Student: The starting design is an antibody Fv: VH: QVQLVQSGAEVKKPGASVKVSCKAFGYTLTDSTVHWVRQAPGQGLEWVGWIIFDEGETNYAQKFQGRVTMTRDTSISTAYMELSRLRSDDTAVYYCARRHQLDPKDIIWGQGTMVTVSS VL: DIQMTQSPSSVSASVGDRVTIACRASESVYNLLNWYQQRPGKAPQLLIYAATSLQSGVPSRFSGSGSGTDFTLTINSLQPEDFATYYCQQIYSDSNTFGGGTKLEIK

Its target is the LytTR-type domain of the Staphylococcus aureus regulator LytR: LPVEIDDKIHMLKQQNIIGIGTHNGITTIHTTNHKYETTEPLNRYEKRLNPTYFIRIHRSYIINTKHIKEVQQWFNYTYMVILTNGVKMQVGRSFMKDFKASIGL

Here is the predicted structure of the unmutated complex.
């Protein structure tokens, strides 16, 4: 996965990507050993990631299903996903059906 | 430093509508759900509904379905509640409250707006 | 809608007393329950979130317990400022209903 940061292109191994979140125009890519911040939209990464392992769970979040630690009941009939690095991401209301199907709930 | 400021008190006649605003200062309402809660004089808190600020999705308490509309304007960090076909038992203080989608302790309340419905 | 039944509706107590307030949900809300304190003429303020966790700045004499359908707010060694109305609210379902409230009055 190519990621451009400060005029450098980082080639990230997808197996090391835990999850991707966006907040206020900043996209954070969480990996097993470092996190990267870019200004690229989440949709760009969604198109390039292997859909066997990566799913969009929210307008703001993509997760690697191999890095799910825990899933908890959350606000208004949603779930909160806790990733293996401790980061928390909500499953959006419109993503619930596909999320449940992808993880066997 | 972070606050929600609601529009001023309203006096209305039965059958009219009221629109209450709730504006955020010192931050944006991104990643937030805005709730509307009312309290009639001497009564308990009653949940009216919520709006997911970023997406505009709403959910209303059943007793208000068809009479309440919640909207927002993302450019000015403002949420609105409009209640139509007012009755005297709609007389209450109307609060807005913002809850962050990921942090259950991150709740901010507005000061309340008194809406009086009388003939 | 999930119905929240709060009891008692009022309680009379003295400074220094231990007071408990119960809240029962008509179906499981897991730990997704808040407790609020409301003083006359003021907006509610969060005391307890996630059923058992104290909000920042809330004195340790307040505690919450329970999960699922049965929840309790406890105030140890009641202080003059604790005379207020207390509400539970579930935030699990689409309709985030409140309990009916408990008014705590000075004896």
């Amino acid at each position: 996965l190519p990621v451009e940061i400060d005029d450098k292109i980082h080639m990230l191994k997808q197996q090391n990507i835990i999850g991707i979140g966006t907040h206020n125009g900043i996209t954070t890519i969480h990996t097993t050993n470092h996190k990267y911040e870019t200004t690229e939209p989440l949709n760009r990464y969604e198109k390039r990631l292997n859909p066997t392992y990566f799913i969009r769970i929210h307008r703001s979040y993509i997760i690697n299903t191999k890095h799910i630690k825990e899933v908890q009941q959350w606000f208004n009939y949603t779930y909160m996903v806790i990733l293996t690095n401790g980061v928390k991401m909500q499953v959006g209301r419109s993503f619930m059906k596909d999320f449940k199907a992808s993880i066997g709930l | 430093q972070v606050q929600l400021v609601q529009s001023g008190a309203e006096v209305k006649k039965p059958g009219a509508s009221v629109k209450v605003s709730c504006k955020a200062f010192g931050y944006t309402l991104t990643d937030s759900t805005v709730h509307w809660v009312r309290q009639a004089p001497g009564q308990g808190l009653e949940w009216v509904g919520w709006i997911i600020f970023d997406e505009g999705e709403t959910n209303y308490a059943q007793k208000f379905q068809g009479r309440v509309t919640m909207t927002r304007d993302t450019s000015i960090s403002t949420a609105y509640m409009e209640l139509s076909r007012l009755r005297s038992d709609d007389t209450a203080v109307y609060y807005c409250a913002r809850r962050h989608q990921l942090d259950p302790k991150d709740i901010i309340w507005g000061q309340g707006t008194m809406v009086t419905v009388s003939s | 809608d999930i119905q929240m039944t709060q009891s008692p509706s009022s309680v009379s107590a003295s400074v220094g007393d231990r007071v408990t307030i119960a809240c029962r949900a008509s179906e499981s809300v897991y730990n997704l329950l808040n407790w609020y304190q409301q003083r006359p003429g003021k907006a509610p303020q969060l005391l307890i979130y996630a059923a058992t966790s104290l909000q920042s700045g809330v004195p340790s004499r307040f505690s919450g317990s329970g999960s699922g359908t049965d929840f309790t707010l406890t105030i140890n060694s009641l202080q003059p400022e604790d005379f207020a109305t207390y509400y539970c609210q579930q935030i699990y379902s689409d309709s985030n209903t409140f309990g009916g409230g408990t008014k705590l009055e000075i004896k």

How does it sit?

Tutor: All structures and binding effects here are computed, not measured. Binder residues carry H: or L:, target residues have no prefix, and numbering runs sequentially along each chain. Light CDR3 pairs its backbone with Asn76 and Tyr77, while heavy CDR3 covers Trp74, Phe75, Met89 and Gln90. Heavy CDR1 reaches His23, and heavy CDR2 meets Arg59 and Arg93.

Student: L:Ser93 touches Tyr77 and makes a backbone hydrogen bond to Asn76. True or false: glycine in its place boosts predicted affinity.

Tutor: True, slightly, and this becomes the working design. The bond stays and the Tyr77 contact goes. Glycine may let the loop settle more easily.

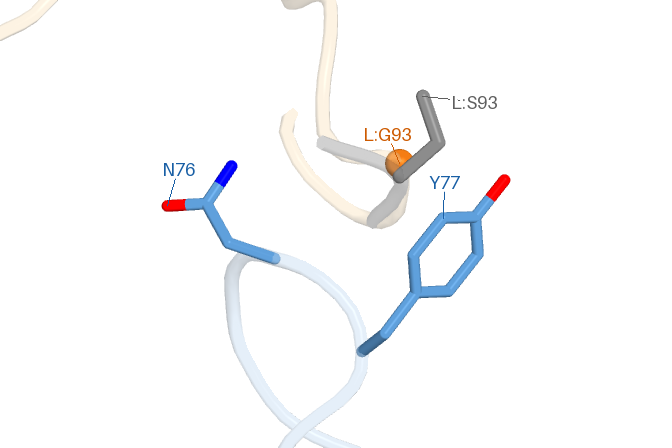
Glycine in place of L:Ser93 near Asn76 and Tyr77, with the old residue gray, the new orange and the target blue. These views use one predicted model apiece and draw its polar contacts as dashes; the text follows the consensus of the predictions, so the two can differ.

Student: H:Gln101 makes a backbone hydrogen bond to Trp74. Is glutamate in its place favourable?

Tutor: Yes, slightly favourable in the prediction, and it is kept. Glutamate retains that bond and adds one to His58, which plausibly suits a carboxylate partner.

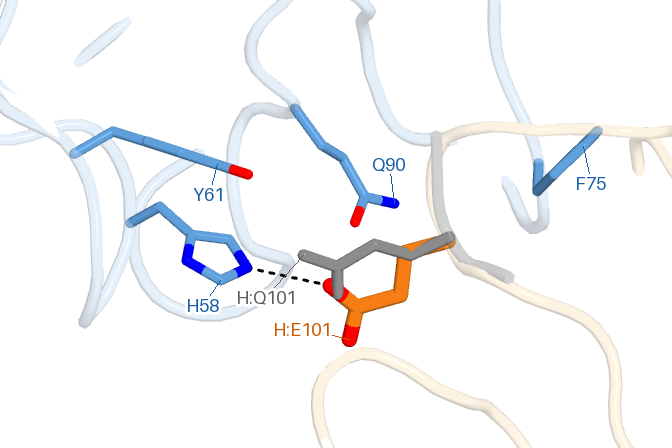
Glutamate in place of H:Gln101, with His58, Tyr61, Phe75 and Gln90.

Student: Take aspartate in place of H:Thr30, which grazes Asn24; histidine in place of H:Asp31, bonded to His23; glutamine in place of H:Trp50, against Asn76 and Arg93; and proline in place of L:Ser95, without lasting contact. Is this candidate predicted to bind better?

Tutor: Yes, predicted better, and all four carry forward. H:Asp30 bonds to His23. H:His31 rests against His23 and Tyr61, hydrogen-bonding to Tyr61 and the Thr22 backbone. H:Gln50 only skims the target, and L:Pro95 stays clear. The histidine ring may help by combining packing with polar bonds, but this candidate cannot apportion credit.

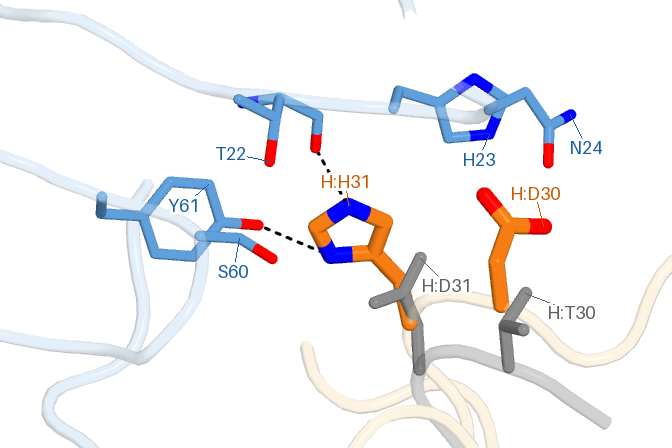
Histidine in place of H:Asp31 and aspartate in place of H:Thr30, with Thr22, His23, Asn24 and Tyr61.

Student: Suppose the working design acquires alanine in place of that H:His31, tryptophan in place of both H:Glu55 and H:Arg99, and leucine in place of H:Pro104. The glutamate touches Arg59, the arginine Phe75 and Asn76, and the proline Trp74 and Phe75. Which way does binding move?

Tutor: Sharply downward, by prediction. No reliable pose emerges, so crowding by the larger side chains is only a guess.

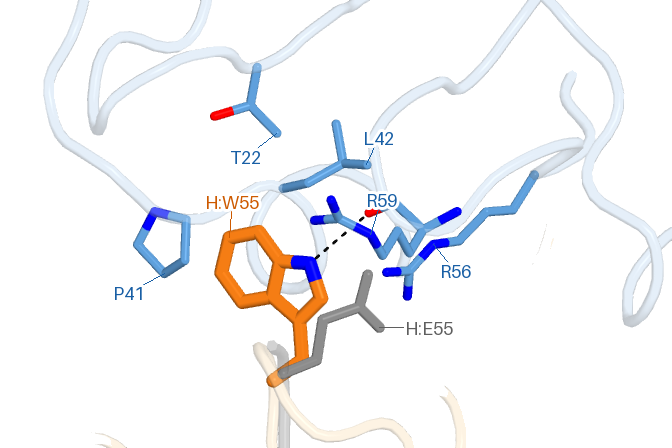
Tryptophan in place of H:Glu55, with Pro41, Leu42, Arg56 and Arg59, and the old binder overlaid on the new pose.

Student: Is binding gained or reduced with glutamine in place of L:Asn96, which hydrogen-bonds to Asn76?

Tutor: Reduced, in the model. Glutamine keeps the bond, but H:Arg99 and L:Ile91 lose theirs to Asn76. The extra length probably disturbs a closely fitted network.

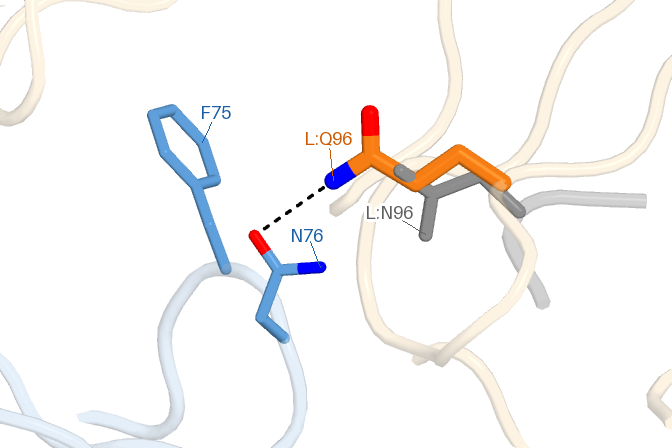
Glutamine in place of L:Asn96, with Phe75 and Asn76.

Student: True or false: glutamate in place of H:Asn59, which just brushes Arg93, raises predicted affinity.

Tutor: False; it stays about level, and asparagine remains. A salt bridge to Arg93 forms, perhaps offset by contacts lost elsewhere with His23, Arg59 and Asn76.

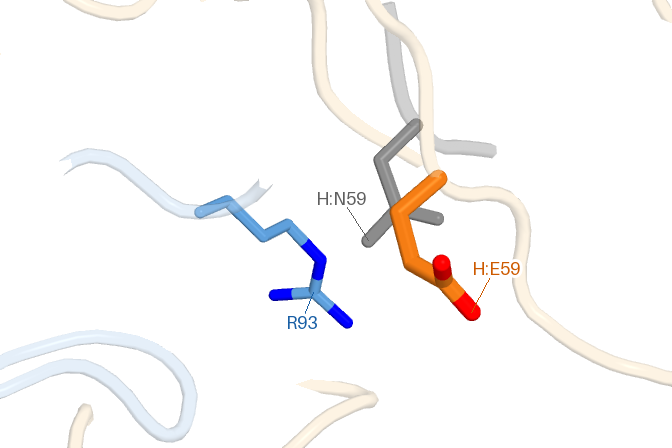
Glutamate in place of H:Asn59, beside Arg93.

Student: L:Tyr92 lies against Gln73 and Tyr77 and pairs its backbone with Asn76 and Tyr77. Is isoleucine in its place favourable?

Tutor: No, it is predicted to be unfavourable. The backbone bonds survive but the packing disappears, suggesting that the ring's reach matters.

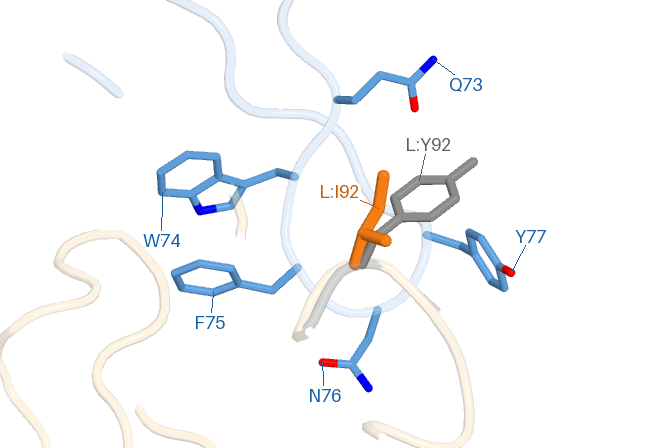
Isoleucine in place of L:Tyr92, with Gln73, Asn76 and Tyr77.

Student: Consider aspartate in place of both H:His31 and H:Glu57, leucine in place of H:Glu101, and threonine in place of L:Asn96. The histidine meets Thr22, His23 and Tyr61; H:Glu57 grazes Ser94; H:Glu101 bonds to His58, Tyr61 and Trp74; the asparagine bonds to Asn76. Is this the better binder?

Tutor: No, predicted far worse. H:Asp31 keeps only His23, H:Leu101 keeps only the backbone bond, and the other two make no stable contact. The combined loss of hydrogen bonds is a likely cause.

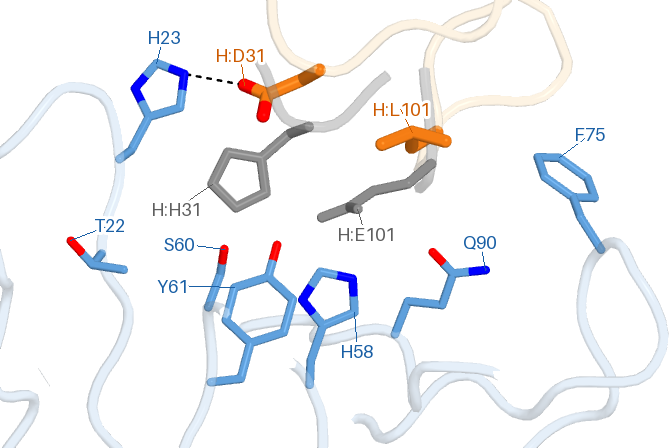
Leucine in place of H:Glu101 and aspartate in place of H:His31, with His23, His58 and Tyr61.

Student: With only leucine in place of H:Glu101, the partner of His58 and Tyr61, where does binding move?

Tutor: Steeply downward, in the prediction. Leucine touches Gln90 but cannot hydrogen-bond to either ring, and H:His31 also loses Tyr61. This spot appears to need a polar partner.

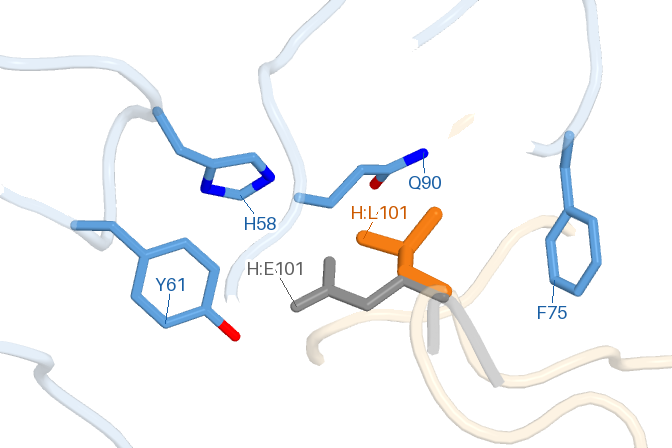
Leucine in place of H:Glu101, with His58, Tyr61 and Gln90.

Student: Now take aspartate in place of H:His31, beside His23 and Tyr61; methionine in place of H:Leu102, against Met80 and Lys88 through Gln90; serine in place of L:Gly93, skimming Asn76 and Tyr77; and glutamate in place of L:Asp94, contacting Asn76, Tyr77 and Arg93. Is binding gained or reduced?

Tutor: Greatly reduced, as modelled. Methionine keeps leucine's partners and serine remains marginal. H:Asp31 gains a salt bridge to Arg59 but loses Thr22 and Tyr61, while L:Glu94 loses Tyr77. Those losses may outweigh the added charge pairing.

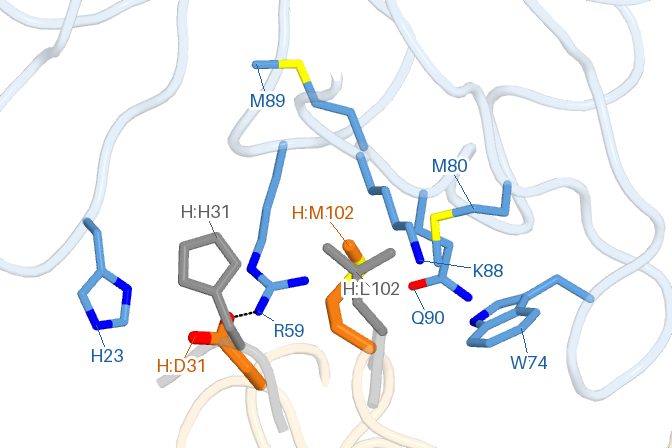
Methionine in place of H:Leu102 and aspartate in place of H:His31, with His23, Arg59, Met80 and Gln90.

Student: H:Asp54 makes a backbone hydrogen bond to Arg59. True or false: histidine in its place boosts predicted affinity.

Tutor: True, and it joins the working design. Histidine lies against Arg59, and H:Glu101 gains contact with Gln90. A small ring may offer the arginine a useful packing surface.

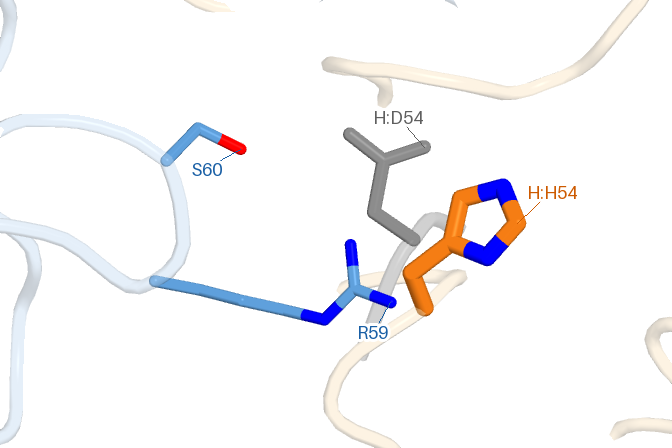
Histidine in place of H:Asp54, with Arg59 and Ser60.

Student: Consider tryptophan in place of that H:His54; isoleucine in place of H:Asp103, grazing Phe75; threonine in place of L:Tyr30, against Gln73; and methionine in place of L:Asp94, bonded to Asn76 and Arg93. Is that favourable?

Tutor: No, the prediction is unfavourable. Tryptophan and threonine keep the old partners, while isoleucine has none. Methionine touches Asn76 and Arg93 without the hydrogen bond or salt bridge, which may contribute.

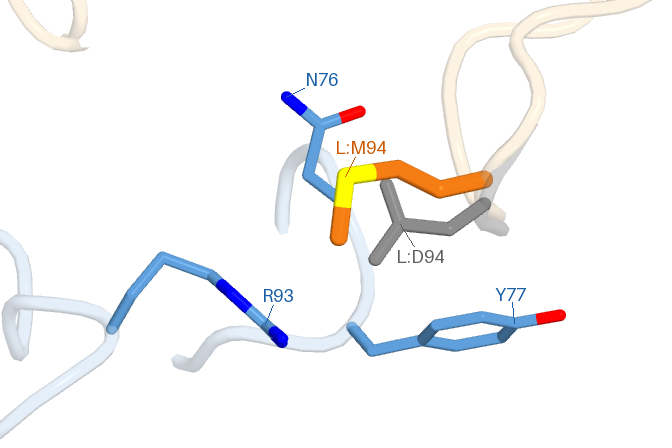
Methionine in place of L:Asp94, with Asn76, Tyr77 and Arg93.

Student: H:His31 still meets Thr22, His23 and Tyr61. Is a candidate with just aspartate in its place the better binder?

Tutor: No, predicted worse. Only the His23 bond remains, and H:Glu101 loses Tyr61 too. This isolates histidine's value, probably as a link between neighbouring parts of the site.

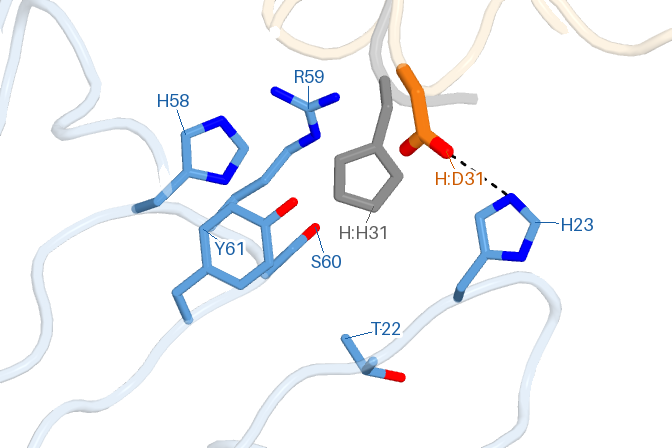
Aspartate in place of H:His31, with Thr22, His23 and Tyr61.

Student: Imagine glutamine in place of both H:Glu55 and L:Tyr30, which touch Arg59 and Gln73 respectively; methionine in place of H:Leu102, on Met80, Met89 and Gln90; and tyrosine in place of L:Leu32, on Trp74 and Phe75. Which way does binding go?

Tutor: Far downward, by prediction. The pose is too uncertain for contacts to explain why.

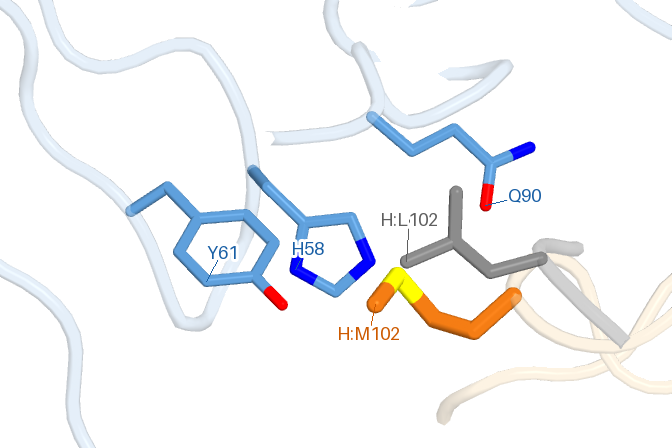
Methionine in place of H:Leu102, with His58, Tyr61 and Gln90, and the old binder overlaid on the new pose.

Student: Take tryptophan in place of H:Gln50, grazing Asn76 and Arg93; glutamine in place of H:Arg99, holding Phe75 and Asn76; aspartate in place of H:His100, brushing Phe75; and serine in place of L:Gly93, skimming Asn76 and Tyr77. Is binding gained or reduced?

Tutor: Predicted binding is greatly reduced. Without a trustworthy pose, no single substitution can be blamed.

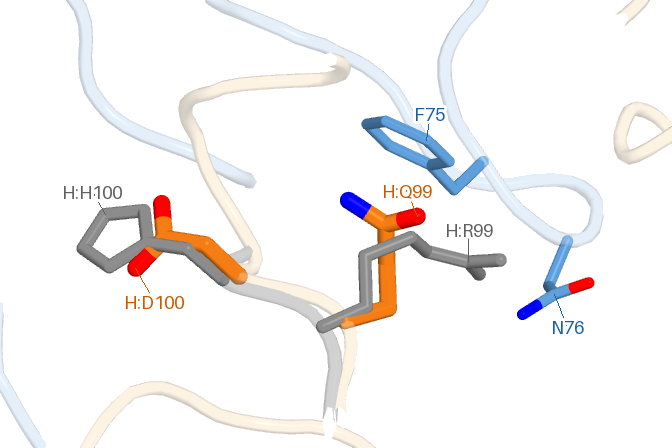
Glutamine in place of H:Arg99 and aspartate in place of H:His100, with Phe75 and Asn76.

Student: True or false: asparagine in place of H:His31, the partner of Thr22, His23 and Tyr61, raises predicted affinity.

Tutor: False; it falls slightly. Asparagine hydrogen-bonds to His23 and Arg59, which may partly make up for the missing ring.

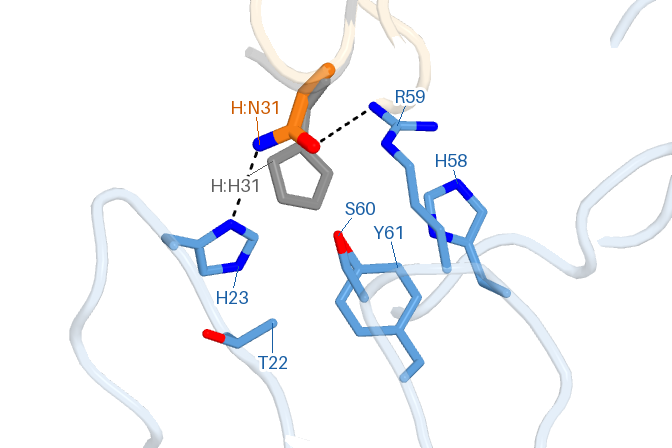
Asparagine in place of H:His31, with Thr22, His23, Arg59 and Tyr61.

Student: H:Glu101 bonds to His58, Tyr61 and Trp74 and touches Gln90. Is glutamine in its place favourable?

Tutor: No, strongly unfavourable as computed. Glutamine keeps those contacts, though H:His31 loses Tyr61. The penalty far exceeds glutamate's earlier slight gain, so the charge may matter more with the present neighbours, including H:His31.

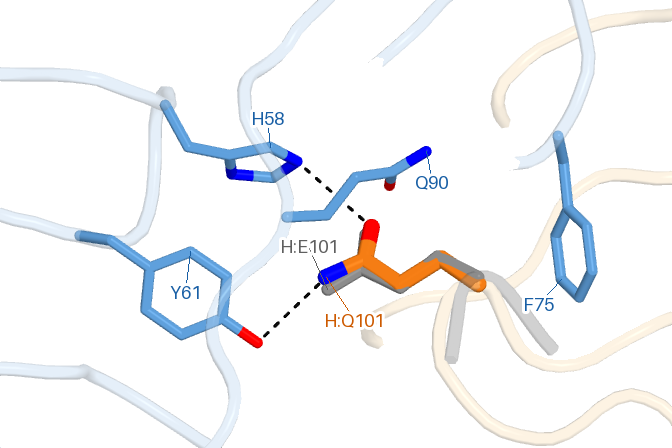
Glutamine in place of H:Glu101, with His58, Tyr61 and Gln90.

Student: Consider phenylalanine in place of H:Leu29, without lasting contact; aspartate in place of H:His31, beside His23 and Tyr61; tryptophan in place of H:Gln50, grazing Asn76 and Arg93; and glutamate in place of H:His54, against Arg59. Is this the better binder?

Tutor: No, predicted worse. Both acids form salt bridges with Arg59, tryptophan meets Arg93, and phenylalanine stays clear. Those gains apparently fail to replace what the histidines provide.

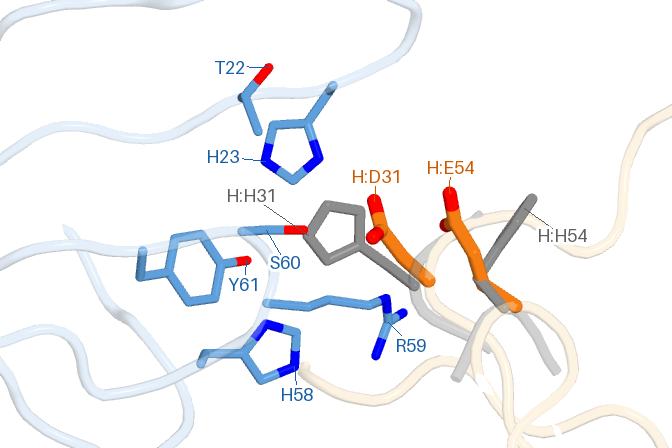
Aspartate in place of H:His31 and glutamate in place of H:His54, with His23, Arg59 and Tyr61.

Student: L:Asp94 bonds to Asn76, touches Tyr77 and forms a salt bridge with Arg93. With glutamate in its place, where does binding move?

Tutor: Downward, in the model. Glutamate keeps all those partners, so its own contacts do not explain the drop. H:Arg99 loses Phe75, hinting that the longer side chain shifts the fit.

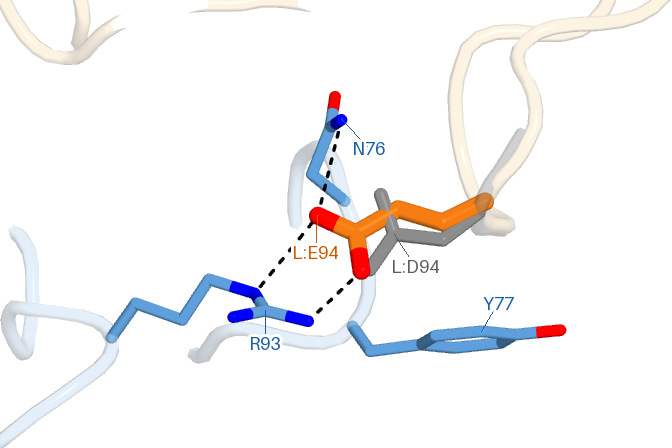
Glutamate in place of L:Asp94, with Asn76, Tyr77 and Arg93.

Student: Which design comes out best overall?

Tutor: The one carrying H:Asp30, H:His31, H:Gln50, H:His54, H:Glu101, L:Gly93 and L:Pro95. It is predicted to bind far better than the start, with a confidently modelled interface: VH: QVQLVQSGAEVKKPGASVKVSCKAFGYTLDHSTVHWVRQAPGQGLEWVGQIIFHEGETNYAQKFQGRVTMTRDTSISTAYMELSRLRSDDTAVYYCARRHELDPKDIIWGQGTMVTVSS VL: DIQMTQSPSSVSASVGDRVTIACRASESVYNLLNWYQQRPGKAPQLLIYAATSLQSGVPSRFSGSGSGTDFTLTINSLQPEDFATYYCQQIYGDPNTFGGGTKLEIK

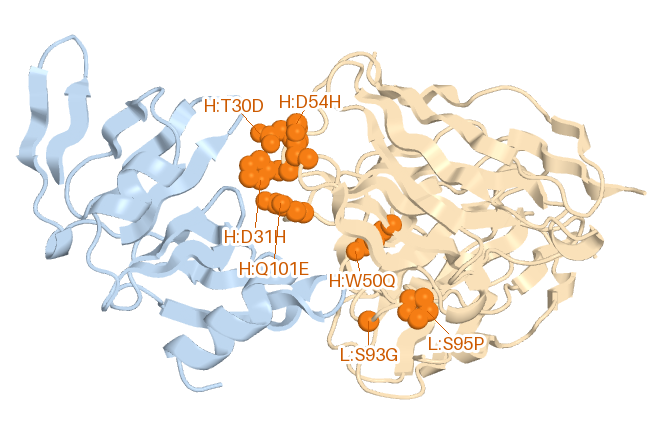
The final complex, with the target pale blue, the binder pale orange and side chains that differ from the start as orange spheres.

Student: What does this target want from a binder?

Tutor: The predictions favour histidine at H:31 against His23 and Tyr61, glutamate at H:101 bonding to His58 and Tyr61, and histidine at H:54 against Arg59. Around Asn76 and Tyr77 they favour backbone pairing, an aromatic ring at L:92, and the short polar side chains of L:Asp94 and L:Asn96, with a slight preference for glycine at L:93.

H:Arg99, H:Pro104 and L:Leu32 cover the Trp74 and Phe75 patch, and H:Leu102 covers Met80 and Met89. Keeping them is prudent, although they change only in combined substitutions.

The predictions argue against removing the charge at H:101, losing the rings at H:31 or L:92, and lengthening L:94 or L:96. Extra salt bridges to Arg59 or Arg93 are no assurance of better modelled binding, especially when other contacts are given up.